# Interface mutations in a minibinder against an RTX toxin-activating lysine-acyltransferase

The starting design is an 89-residue minibinder that rests two helices, two strands and nearby loops against its target, a bacterial RTX toxin-activating lysine-acyltransferase.

Target sequence: MKGNSVSLYNSQITGQPYRPLSKAEVTHELGQFVETMSKSKSRQTINLASFIHWVKPAVLHRQYRFLKLSSDIEYTGYVLWGWVDDSTLLSFMTEPRFSLKPMHWNEGRNLIVVDWYAQKNNLSQIKAIYKHFTSSTNLSFKDVNICIRDSQGNVVRTNKRGLYGC

Starting binder sequence: MSKSFLDLEVEEFDDEDGNHHIVFTFTMPDGTTKVVDVAIPPDAEESEELSGRIPDFYIQGEEVTMGEFLEFLDENGLLDAVWDYADSR

Predicted complex (target, then binder):
Amino acid sequence: MKGNSVSLYNSQITGQPYRPLSKAEVTHELGQFVETMSKSKSRQTINLASFIHWVKPAVLHRQYRFLKLSSDIEYTGYVLWGWVDDSTLLSFMTEPRFSLKPMHWNEGRNLIVVDWYAQKNNLSQIKAIYKHFTSSTNLSFKDVNICIRDSQGNVVRTNKRGLYGC
Amino acid sequence: MSKSFLDLEVEEFDDEDGNHHIVFTFTMPDGTTKVVDVAIPPDAEESEELSGRIPDFYIQGEEVTMGEFLEFLDENGLLDAVWDYADSR
């Protein structure tokens, strides 16, 4: 590979055919999330129990990937996604401090990016994430729903323009 | 089959605010040009906000959302060229 690009990586869970998850496998993945999150200045102060509650449904649904530059040894980010119904999508796009309930992670046809953490390399990380979704689904790029939130959890920008003004 | 574009020129520069621009100028088969710009914010030590990490995107000088940008590139057969450039850096 020429250059140094971001890729999404399979875990021991996501790189294998679907099968029931053991407690040990789930615990291992949660540890990997904690290790990755701990490298972030802004995220390392998050309450650990809250963080685990936030990411564990993604692990159970296998709706996550870790990311890093090909030259890095350790992961530098992750992405989590959900498949939600229309009412949950509306809440995601409009409600402050949105939190996706565990039972709602795979209830509909709308793809939401629940969390997207990466330290650097904005163009390459965008490529890696969008290539993942477009290679595995028939969604258009505008159907990958992303909300940018401030530190208070308020929605400040989305990947769609003008939709809330209609 | 036929190429989606005849030529590509890429220019990179930093603007006065420290944003790093990657500007792709495609010469299309009909001789027109399509210019797209990715303005990447600096790695801001003060940027705890999510918005400080997401680029601004422009098509023909008009700011667009990330989804609009990627869809435009894909619809015009330009996306792989942009992705190849990103990988080569």

Binder helix 1 lays M66 and L70 on a hydrophobic patch formed by target W116, I126, Y130 and F141. Helix 2 sets W83 and A86 along the target helix spanning L123 to K131, while binder D56, E68, E71 and D87 pair with basic target side chains. All structures are computational models, and all binding effects are predicted from them rather than measured. Each round mutates the reference, meaning the best design so far, and is compared with it.

## Helix 1 and the preceding loops

Round 1 introduces L70->D, and the modeled complex seems far more loosely bound. Binder L70 lies against target Y130 and F141, whereas the aspartate variant cannot be placed reliably. Burying a charge against these aromatic rings is probably too costly, and L70 is retained.

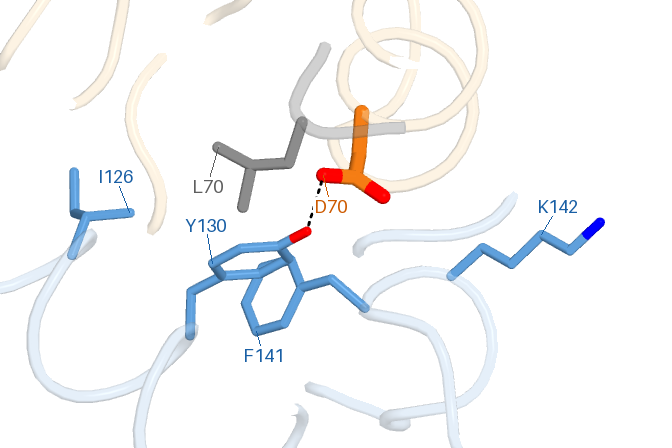
L70->D near target Y130 and F141, with the old side chain gray, the new one orange and target residues blue. The close-ups each come from a single predicted structure, whose polar contacts are dashed; the description keeps to bonds found in a majority of the models.

In round 2, the E63->Q variant's predicted engagement remains about steady. Either residue hydrogen-bonds to target R161 through the binder backbone, which may explain why the charge is dispensable. Binder E71 loses its salt bridge to target K142 at no evident cost. The reference stands.

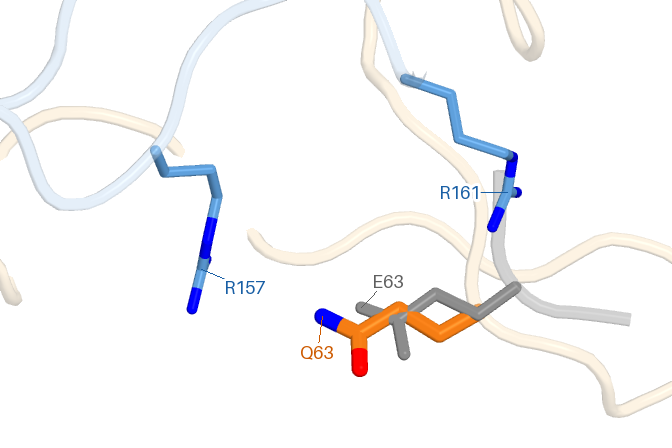
E63->Q with target R157 and R161.

The computed verdict on I54->V, in round 3, is essentially unchanged binding. The smaller loop residue still touches target I148 and adds a backbone hydrogen bond to R157. Either branched hydrophobic side chain appears adequate, and I54 stays.

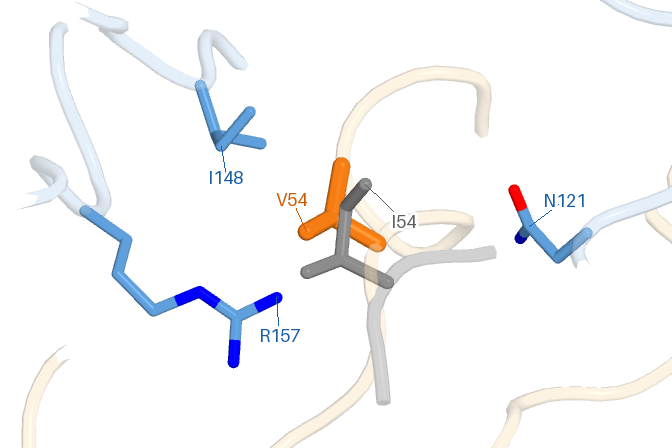
I54->V with target N121, I148 and R157.

Round 4, G67->A, gives a predicted affinity gain. Glycine in helix 1 only grazes target F141, K142 and N159; alanine rests against the first two and shares a backbone hydrogen bond with the third. The methyl group plausibly fills a small gap and steadies the helix, outweighing the loss of binder E71's contacts with target K142. A67 enters the reference.

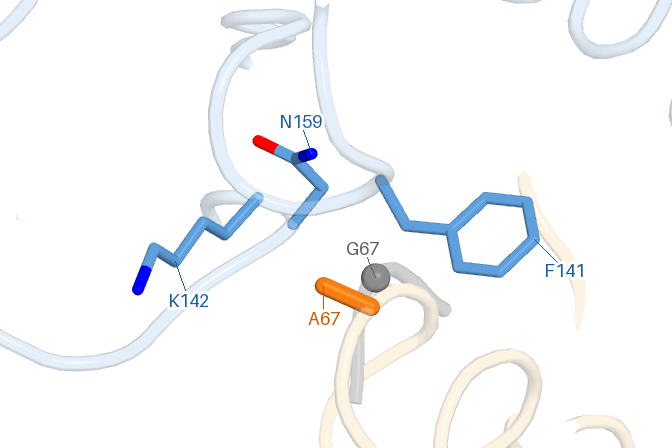
G67->A with target F141, K142 and N159.

For S51->Y in round 5, the predicted outcome against this reference is a gain. Local contacts do not explain it: the loop serine touches target Y117, while tyrosine finds no lasting partner. The effect may be indirect, as binder M66 trades target Y130 for F141 and binder L79 picks up Y130. Y51 is carried forward.

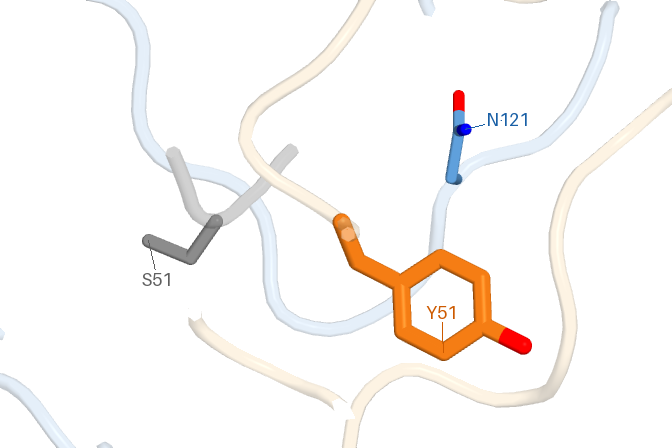
S51->Y near target N121, with the old binder overlaid on the new pose.

## Strand 4 and helix 2

Round 6 models F57->N, which appears to leave binding largely unaffected. Phenylalanine on strand 4 touches target I126, and asparagine makes no persistent contact. New packing by binder I40 and I54 may compensate, or the ring may contribute little. F57 remains.

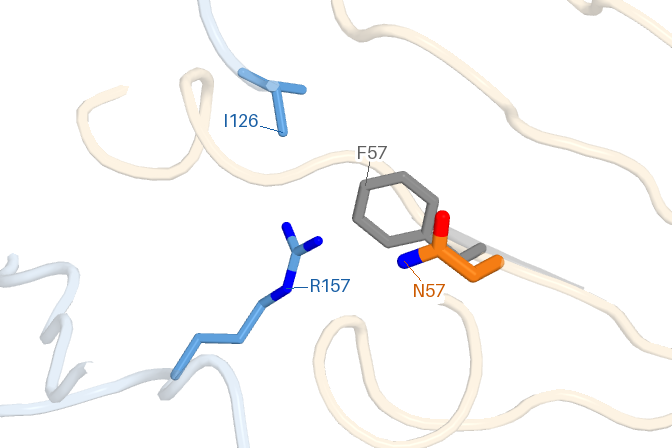
F57->N with target I126 and R157.

With A86->L in round 7, the modeled complex seems more loosely bound. Both side chains meet target L123, but the binder shifts, and its F24 and V38 give way to I40 at that residue. Leucine may be too bulky for this spot on helix 2, and the reference keeps A86.

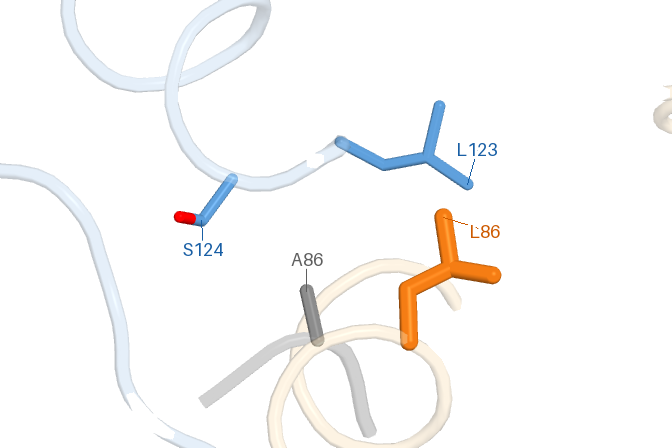
A86->L with target L123 and S124.

In round 8, the W83->E variant's predicted engagement fades sharply. Tryptophan covers target I126, K127 and Y130. In a displaced pose, glutamate touches S124 and forms a salt bridge with K127 but leaves I126 and Y130. The ion pair apparently cannot replace hydrophobic packing, and the mutation is dropped.

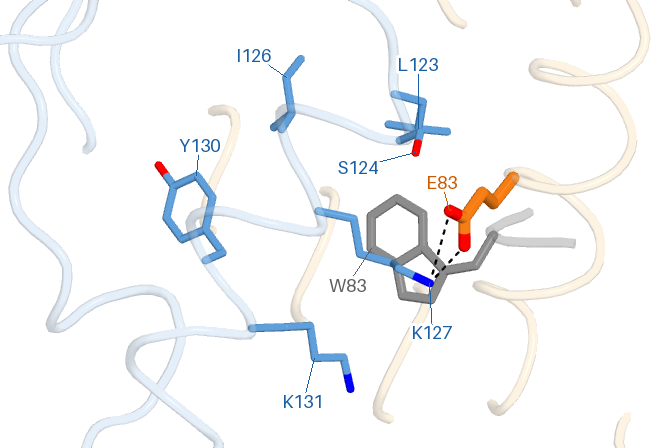
W83->E with target S124, I126, K127 and Y130.

## Around target R161 and K127

The computed verdict on E63->R, in round 9, is little change in binding. The backbone hydrogen bond to target R161 survives, although the new positive charge sits near target R157. Glutamate, glutamine and arginine all fare similarly, suggesting that this position works through its main chain. E63 is kept.

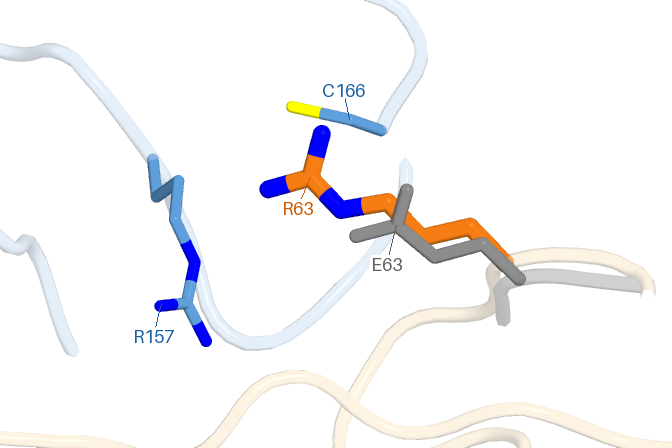
E63->R with target R157 and C166.

Round 10, W83->R, gives a large predicted affinity loss. Where tryptophan lies across target I126, K127 and Y130, the arginine variant has no dependable binding mode. Repulsion from K127 may contribute, but the poor showing of both charges points to a need for nonpolar surface. The reference is unchanged.

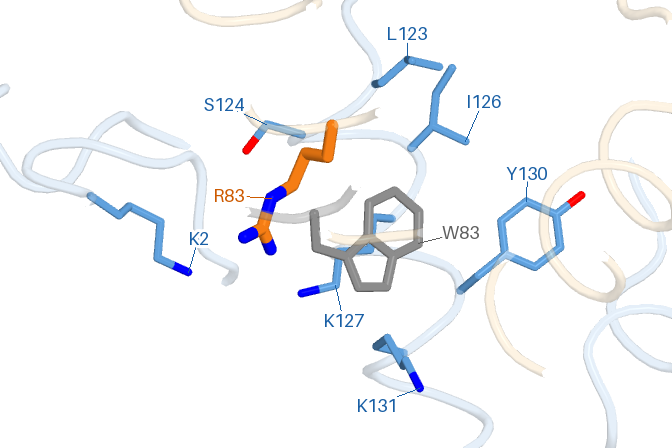
W83->R with target I126, K127, Y130 and K131.

For E68->W in round 11, the predicted outcome against the reference is a heavy loss. The helix 1 glutamate lies along target R161 and pairs with its charge, whereas tryptophan reaches Y164. The binder moves, and its T65 loses a hydrogen bond to the target N159 backbone. The salt bridge probably helps align this region, and E68 stays.

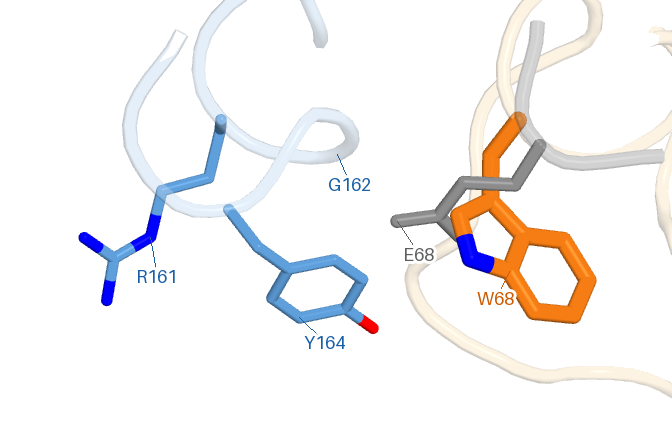
E68->W with target R161, G162 and Y164.

## The face toward target L123

Round 12 models W83->F, which appears to enhance binding. Phenylalanine keeps target I126 and K127 and exchanges Y130 for L123. The binder resettles, bringing its I40 onto target L123 and its E48 to target K41 and S42. Some of these changes also accompany A86->L, so they seem insufficient alone; the smaller, still hydrophobic ring may simply fit better. F83 joins the reference.

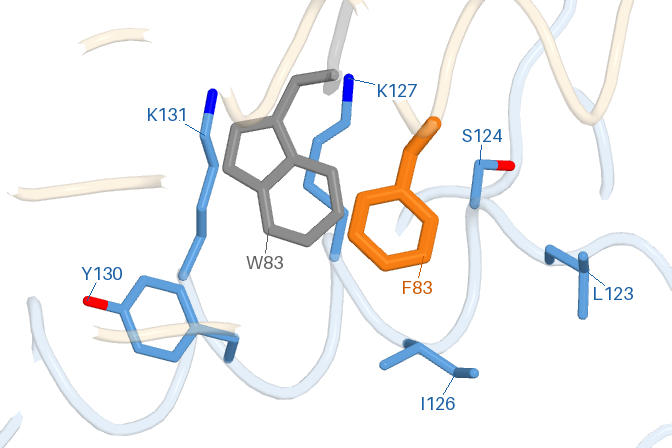
W83->F with target L123, I126, K127 and Y130.

With I40->T in round 13, the modeled complex seems much more loosely bound. Isoleucine on strand 3 presses against target L123, while the smaller, more polar threonine merely brushes N122. The pose changes, and binder E48 loses hydrogen bonds to target S40 and K41. I40 likely braces the reference orientation and is retained.

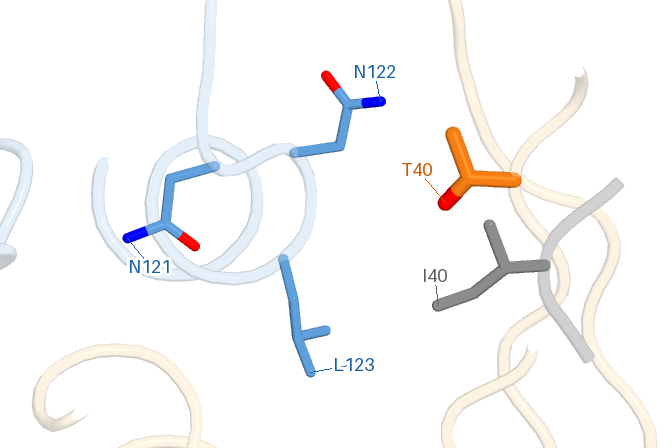
I40->T with target N121, N122 and L123.

## Positions on helices 1 and 2

In round 14, the A67->G variant's predicted engagement weakens. Glycine hydrogen-bonds to target N159 through its backbone but gives up alanine's packing against F141 and K142. The salt bridge from binder E71 to target K142 returns without making up the difference. This reversal supports a role for the methyl group, and A67 stays.

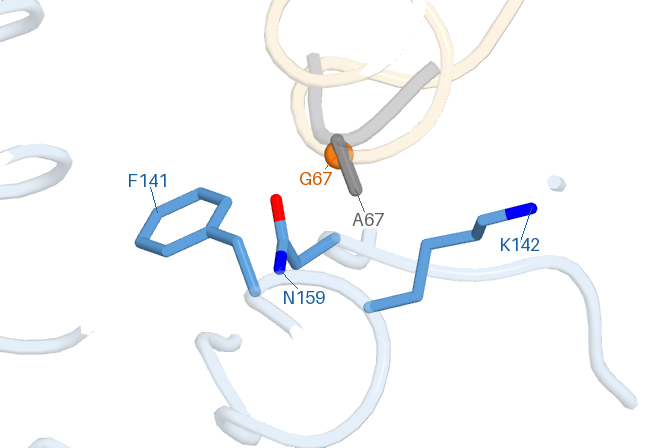
A67->G with target F141, K142 and N159.

The computed verdict on D87->G, in round 15, is roughly unchanged binding. Aspartate hydrogen-bonds to target S124 and the backbone of L123 and S124; glycine instead makes a backbone hydrogen bond to N122. The aspartate's bonds may offer little advantage over bonds to water. The reference keeps D87.

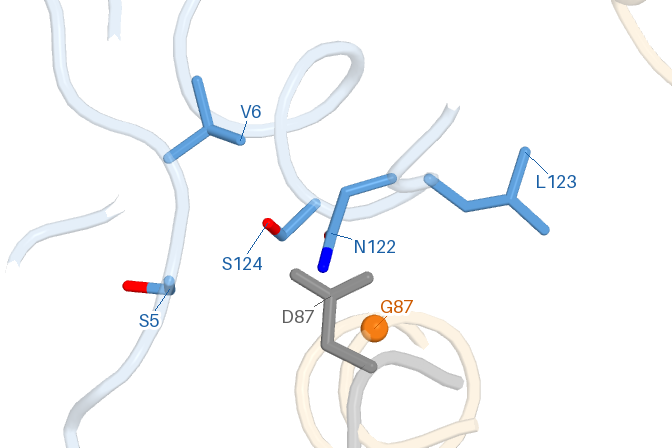
D87->G with target N122, L123 and S124.

## The whole interface

The best design combines S51->Y, G67->A and W83->F. It is predicted to bind far better than the starting design, and its interface is modeled with confidence.

Final binder sequence: MSKSFLDLEVEEFDDEDGNHHIVFTFTMPDGTTKVVDVAIPPDAEESEELYGRIPDFYIQGEEVTMAEFLEFLDENGLLDAVFDYADSR

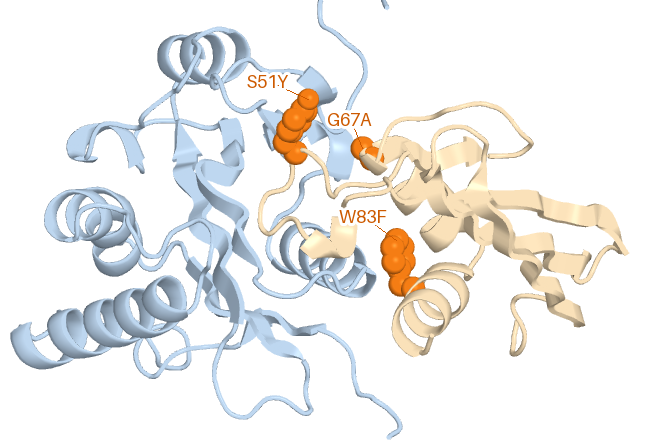
The final complex, with the target pale blue, the binder pale orange and the side chains that differ from the start as orange spheres.

The predictions favor a closely fitted hydrophobic center: binder I40 and a small A86 against target L123, F83 across L123, I126 and K127, L70 on I126, Y130 and F141, and the A67 methyl beside F141 and K142. At the edge they favor an acidic residue at binder position 68, paired with target R161. They also prefer tyrosine to serine at position 51; in the final model it lies against target I148, R149, D150 and V156, although these contacts are absent when it is first introduced.

Binder positions 54, 57, 63 and 87 tolerate the substitutions tried. The predictions argue against charge at 70 or 83, a small polar residue at 40, extra bulk at 86, glycine at 67, and trading the salt bridge at 68 for a large aromatic ring.